Side-chain changes in a minibinder against a bacterial nucleotidyl transferase domain

The target is a bacterial protein containing a polymerase nucleotidyl transferase domain, and the sequence used here may be just one domain of it.

Target sequence: MIERFVRQIAERFDPERIILFGSYAYGKPTPDSDVDILVIMNTPMREVMQAAEIRDAIDYPFALDLLVRTPEKVAQRITLGDFFMREITKRGKVMYERPNR

Starting binder, 92 residues: GKKIPIDIEVAVDKKDNLAVEVTPKEDDDDALKVRSVQVKAKGIKKVIVKLTVDGNTVTVTIPLEKTKSDSVTVEIELPDDDDEIDVDIIVQ

The predicted pose of the binder on its target:
């Protein structure tokens, strides 16, 4: 279920990276647990609006907590010592990464 | 005291999911941990965000009846650099 959702994001939104975090990545999820996903992508819109566009476009059969951040914002927050962003990038499960040649 | 600009961003999608994100705008100090709330809520009329420091509360009301998204910046004064901002998010 989660992998299919991630694949649909990758195909339709061309993200740089998609990271699963929270209980599904490094905890013990329950049926009521949210699936926590960070989508790292370029976007000209506010990140909260880009997340809404992804949720509108793709059906998912689970409770979802979706965050969008630009690559520049992620790098900036990590440099500033943002514990939340550092934990996601260090402990999260990378579900998709854009190929490099 | 130190003044911290706080961004409050809201969006409602076509599936009636409300996202509320409360983040420091310019500084990434420990006074405010990023808060993100996503809830299923049909027919939301407004979001109320209460920011409390040392017993003092600032209340921000964001009406959503006319728009599906908004962004508001407020300044919160920290009397002590070690103070933390407590965030309550109320959906109505």
């Amino acid at each position: 279920m989660i992998e299919r959702f991630v694949r649909q994001i990758a195909e339709r939104f061309d993200p740089e990276r998609i990271i699963l975090f929270g209980s599904y990545a490094y905890g013990k999820p329950t049926p009521d647990s949210d699936v926590d996903i960070l989508v790292i992508m370029n976007t000209p819109m506010r990140e909260v609006m880009q997340a809404a566009e992804i949720r509108d476009a793709i059906d998912y059969p689970f409770a979802l907590d979706l965050l969008v951040r630009t690559p520049e914002k992620v790098a900036q927050r990590i440099t500033l010592g943002d514990f939340f962003m550092r934990e996601i990038t260090k402990r999260g499960k990378v579900m998709y990464e854009r190929p490099n040649r | 005291g130190k003044k911290i600009p706080i961004d409050i961003e809201v969006a409602v999608d076509k599936k009636d999911n409300l996202a509320v994100e409360v983040t420091p705008k310019e500084d990434d100090d420990d006074a405010l941990k990023v808060r993100s709330v996503q809830v299923k809520a049909k027919g939301i009329k407004k979001v109320i965000v209460k920011l409390t420091v040392d017993g003092n509360t600032v209340t921000v009301t964001i009406p959503l009846e006319k728009t599906k998204s908004d962004s508001v910046t407020v300044e919160i004064e920290l009397p002590d650099d070690d103070d933390e901002i407590d965030v309550d998010i109320i959906v109505q």

The target site includes a helix bearing V48, M49, A52, R55 and D56, with R46 in the loop just before it, and a strand bearing D65, L66, L67 and R69. A stretch of helix and loop from R77 to F84 completes it. All structures and changes in binding described here are computed, and none is measured. Each variant carries one mutation in the working design, meaning the best binder up to that point.

1. D13->S shortens an acidic side chain in the binder's first strand. The starting design has no reliable pose, so no contacts can be assigned to D13. The variant is predicted to bind the target far better and becomes the working design. S13 rests against target A52 and hydrogen bonds to target D56. An aspartate here would probably repel D56, whereas a small, neutral serine can donate a hydrogen bond to it.

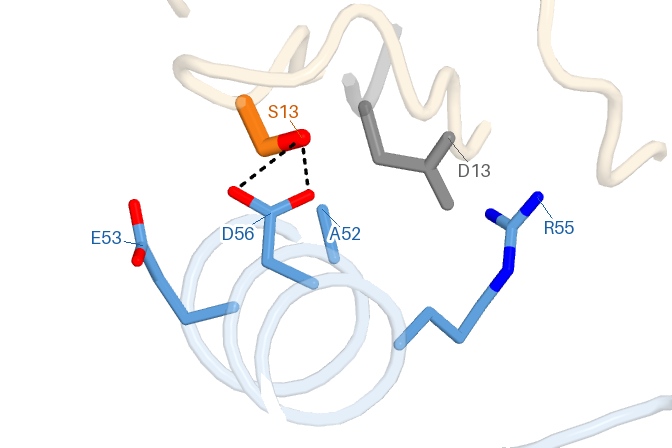
D13->S beside target A52, E53, R55 and D56, with the old side chain gray, the new one orange and target residues blue. Each close-up shows one of several predicted models, with close polar atoms joined by dashes; a bond that most other predictions lack is treated as absent in the text.

2. L18->Q alters the second strand, where the backbone of L18 hydrogen bonds to target R55. With this mutation, the binder is predicted to rank far below the working design, so leucine stays. The variant cannot be placed reliably on the target. Glutamine has the same backbone groups, which suggests that the hydrophobic side chain helps hold the strand in position.

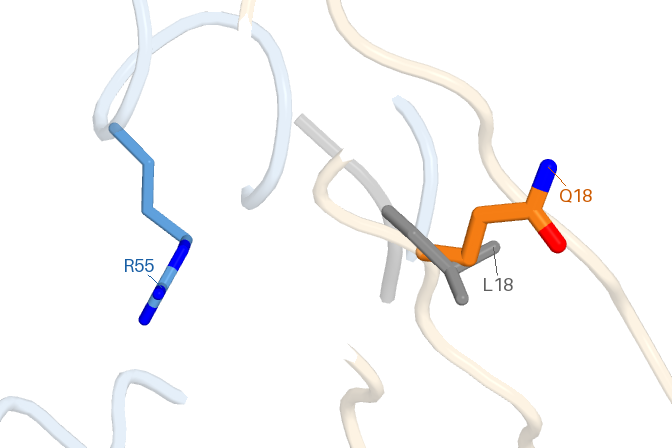
L18->Q with target R55.

3. S69->F puts an aromatic ring in the sixth strand, where serine only grazes target R46 and M49. When it is introduced, predicted binding declines, and the mutation is dropped. F69 lies against target R46 and V48. The ring may be too bulky for this spot, though the contacts show no clear penalty. Added packing does not guarantee a better design.

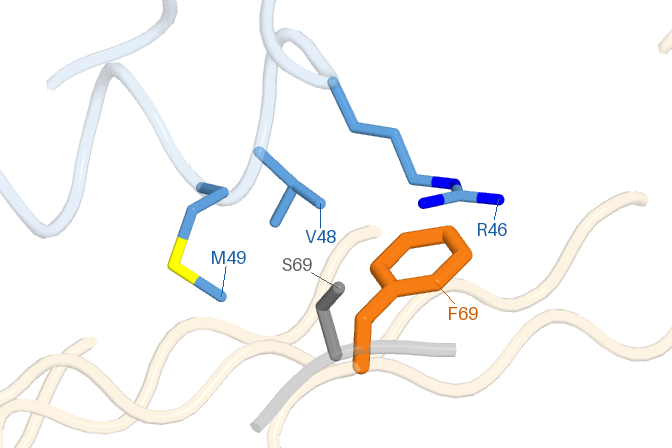
S69->F with target R46, V48 and M49.

4. E21->N replaces a second-strand glutamate that contacts target V48 and forms a salt bridge with target R69. The computed result is a loss of binding relative to the working design, which keeps E21. Asparagine still touches V48, but the salt bridge is gone. Binder T23 gains a hydrogen bond to R69, apparently too little to replace a pairing of opposite charges.

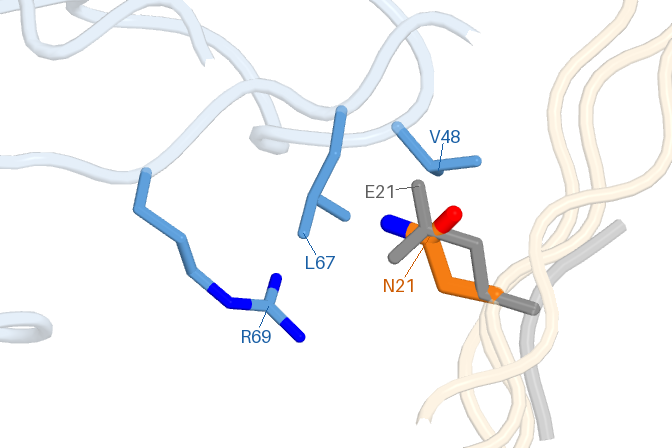
E21->N with target V48, L67 and R69.

5. V20->Y enlarges a second-strand residue that has only marginal contact with target V48. The binder is expected to hold the target far more loosely than the working design does, and valine is retained. Tyrosine gains no contact, while the binder loses hydrogen bonds from the K25 and E26 backbones to target R77 and from S36 to target D65. These distant losses suggest that the ring disturbs the binder's shape or seating.

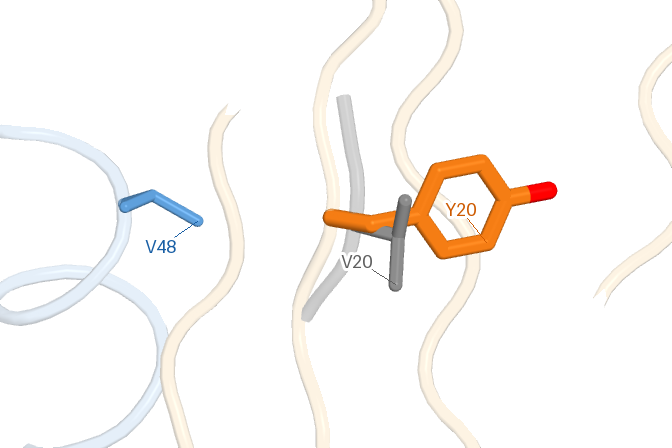
V20->Y with target V48.

6. A19->Y changes the neighboring alanine, which brushes target V48 and R55. The complex is predicted to form less readily, so A19 remains. Y19 presses against target A52 and R55 and hydrogen bonds to target D56, but the pose shifts. Binder K14 and K15 lose their backbone hydrogen bonds to D56, and binder E26 loses its bond to target R77. Making room for the ring seems to cost more than its contacts return.

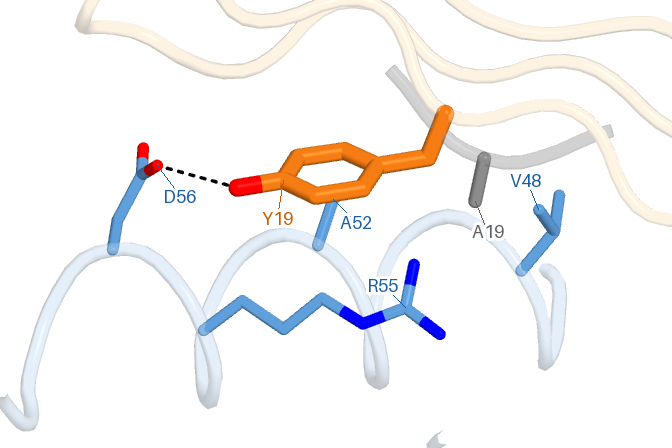
A19->Y with target V48, A52, R55 and D56.

7. S36->E replaces a third-strand serine that hydrogen bonds to target D65. The variant is predicted to bind worse and is set aside. E36 reaches target L67 but brings its negative charge close to D65, and the backbone bond from binder E26 to target R77 disappears. Trading a hydrogen bond for charge repulsion is the likely cause.

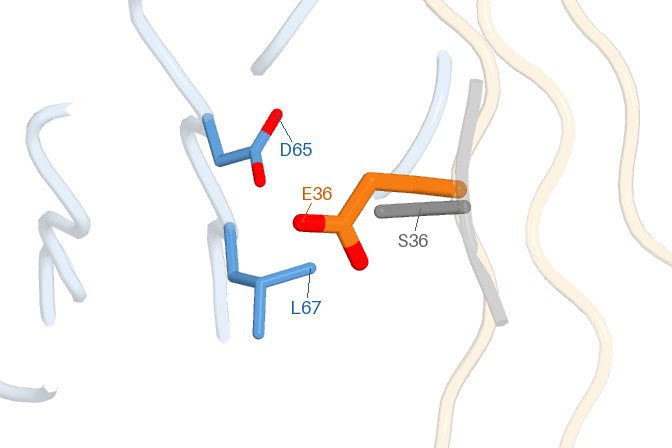
S36->E with target D65 and L67.

8. A11->Q lengthens a first-strand residue nestled against target V48 and M49. In predicted binding, the variant ranks far below the working design, and alanine is kept. No dependable pose emerges. A methyl group suits close contact with this hydrophobic patch, and there is probably no room for a longer, polar side chain.

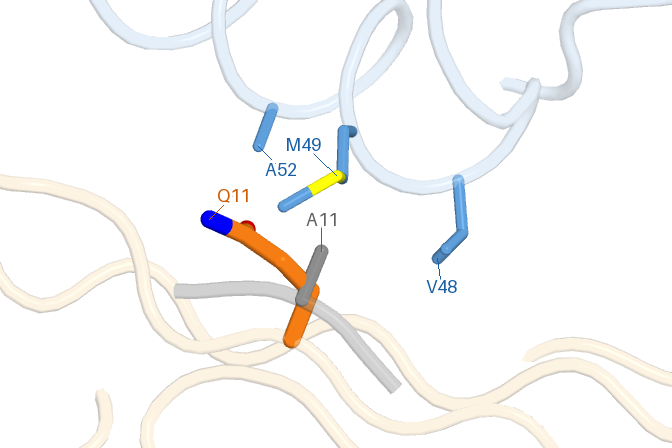
A11->Q with target V48, M49 and A52.

9. D27->G removes the side chain of a loop residue that lightly touches target L80. When it is introduced, predicted binding improves, and the working design now carries both S13 and G27. The backbone of G27 hydrogen bonds to the backbone of target D82. Glycine's flexibility may let the loop make this approach, and removing a negative charge near D82 may also help.

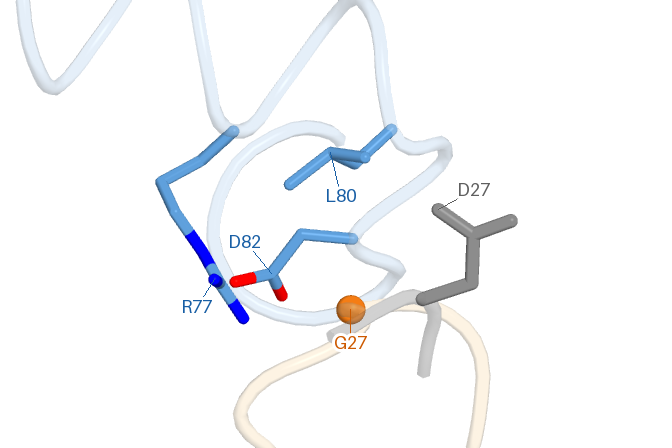
D27->G with target R77, L80 and D82.

10. K14->V puts a branched hydrophobic residue in a loop, where lysine makes only slight contact with target D56. The computed result is a large loss of binding, so K14 stays. The variant has no trustworthy pose. The lysine's slight contact does not explain this, but valine may fit the loop's backbone shape poorly.

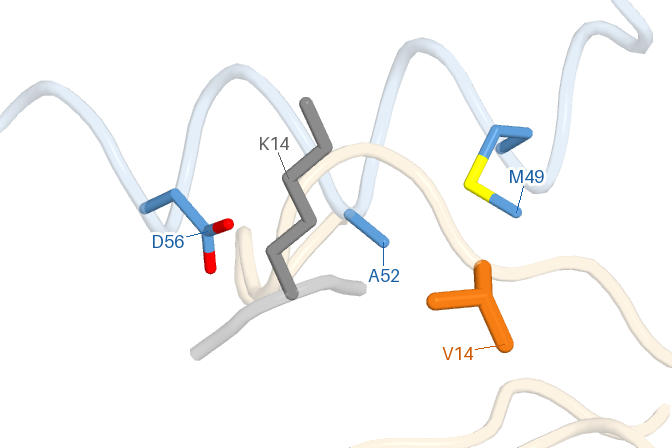
K14->V laid onto the earlier design's pose, with target M49, A52 and D56.

11. K25->Y changes a loop residue whose backbone hydrogen bonds to target R77. The binder is expected to hold on more loosely, and the working design is unchanged. Y25 only skims R77, without the hydrogen bond. The ring may move the loop enough to spoil the backbone's alignment.

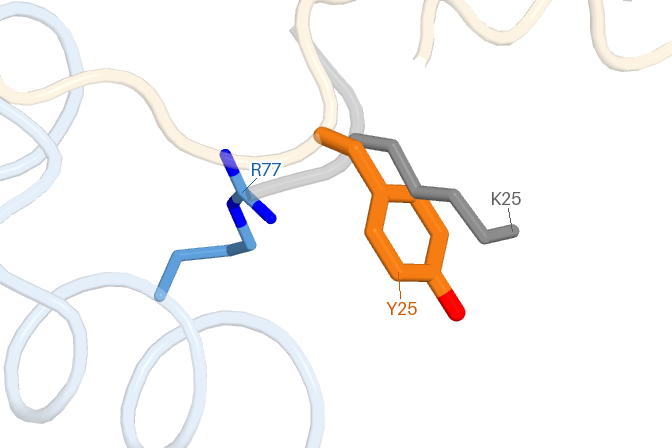
K25->Y with target R77.

12. Q38->L replaces a third-strand glutamine that lies against target R55, D65 and L66 and hydrogen bonds to D65 and the L66 backbone. The complex is predicted to form far less readily, so glutamine is retained. Leucine keeps only the packing against R55, and binder N17 and L18 lose their hydrogen bonds to that arginine. New contacts from binder G27 and D30 to target F83, and from binder V34 to target L67, do not compensate. The glutamine's amide probably anchors the binder to the target strand.

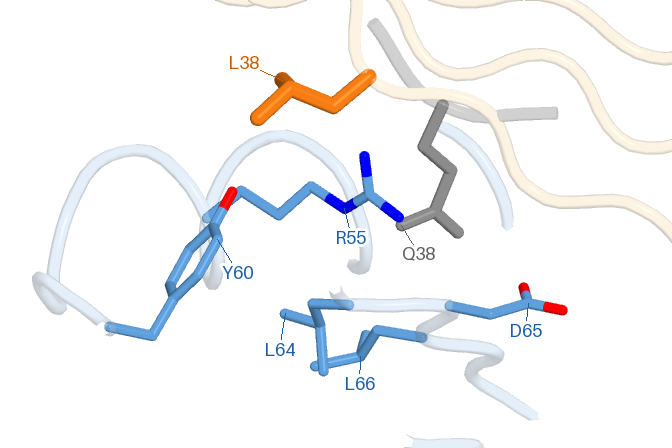
Q38->L with target R55, Y60, L64, D65 and L66.

13. Q38->I exchanges the same glutamine, with its bonds to target D65 and L66, for a side chain that branches nearer the backbone. The variant is predicted to bind far worse and is discarded. I38 contacts only target R55, and binder N17 and L18 again lose their bonds to it. Two hydrophobic shapes fare alike, which points to the missing amide as the cause.

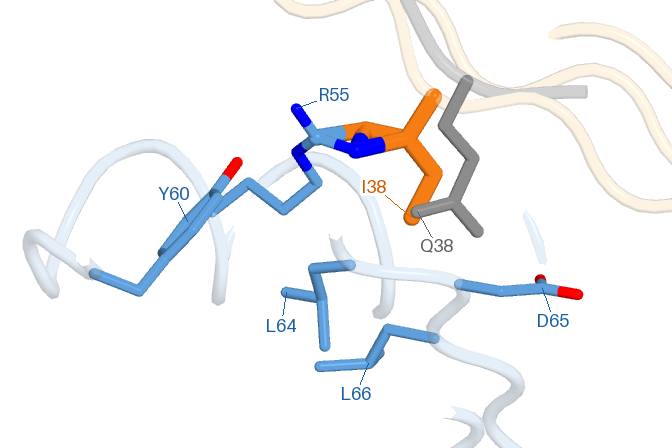
Q38->I with target R55, Y60, L64, D65 and L66.

14. R35->L alters a loop arginine that leans on target F84. The binder is predicted to rank below the working design, and R35 stays. Leucine finds no stable target contact. Binder V34 gains packing against target L67, but binder N17 loses its hydrogen bond to target R55, and binder Q38 its packing against target L66. Arginine's reach may matter more here than leucine's hydrophobicity.

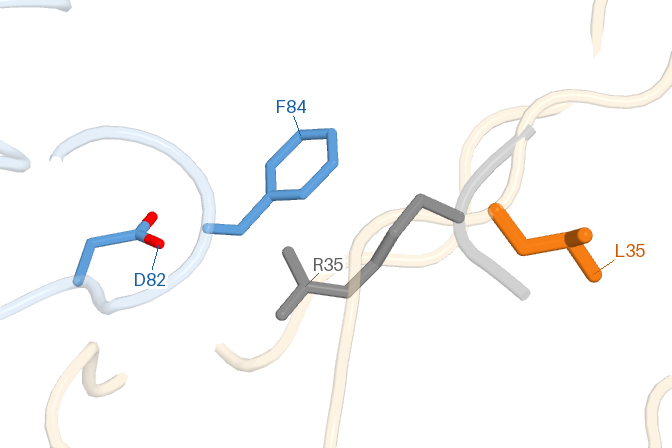
R35->L with target D82 and F84.

15. S36->E is now made in the design carrying G27, where serine still hydrogen bonds to target D65. Predicted binding declines, and serine is kept. E36 again sits close to the negative charge of D65, this time without packing against target L67. Seeing this in both backgrounds strengthens the case for repulsion.

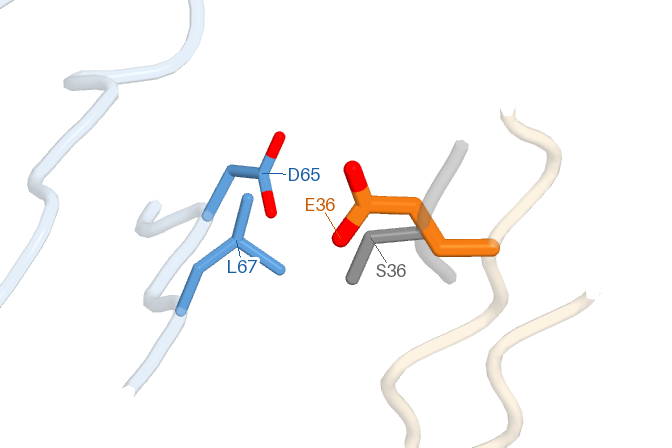
S36->E with target D65 and L67.

16. E26->W places a large aromatic residue in a loop, where glutamate now only grazes target R77. The computed result is a loss of binding relative to the working design, so the mutation is not kept. W26 makes similarly faint contact with R77, which leaves the decline unexplained.

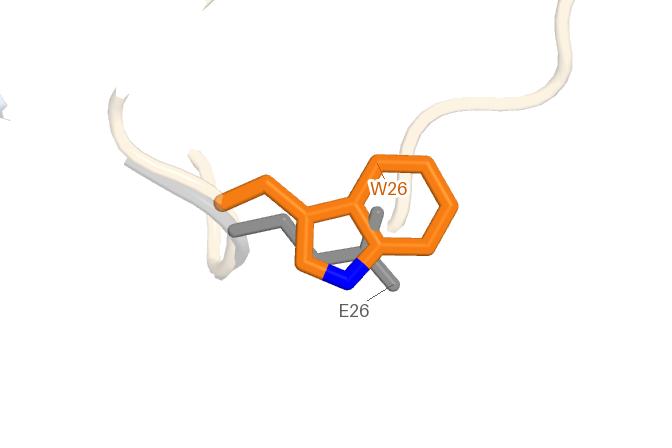
E26->W, with no target residue close enough to be drawn.

The best design overall combines D13->S and D27->G. It has a confidently modelled interface and is predicted to bind far better than the start.

Final sequence: GKKIPIDIEVAVSKKDNLAVEVTPKEGDDDALKVRSVQVKAKGIKKVIVKLTVDGNTVTVTIPLEKTKSDSVTVEIELPDDDDEIDVDIIVQ

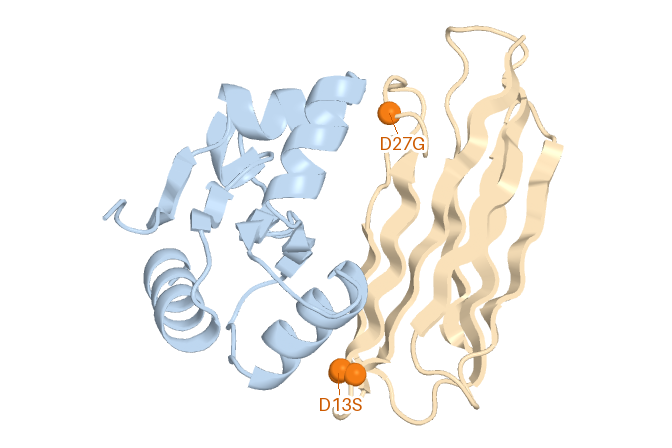
The whole final complex, with the target pale blue, the binder pale orange and the side chains that differ from the start as orange spheres.

Against the target helix, the predictions favor small binder residues: alanine at 11 beside target V48 and M49, and serine at 13 as a hydrogen-bond partner for target D56. Binder N17 and the backbones of K15 and L18 add hydrogen bonds around target R55 and D56. Along the target strand, they favor matched polar groups: glutamate at 21 for target R69, serine at 36 for target D65, and glutamine at 38 for D65 and the L66 backbone. In the binder's loops, they favor glycine at 27 near target D82, a long arginine at 35 against target F84, and a backbone at 25 positioned to meet target R77.

The predictions argue against acidic residues facing target D56 or D65, hydrophobic replacements for binder Q38, and aromatic rings at binder positions 19, 20, 25, 26 and 69. They also favor keeping binder K14, L18 and V20, whose side chains do little directly at the interface but may hold the contacting residues in place.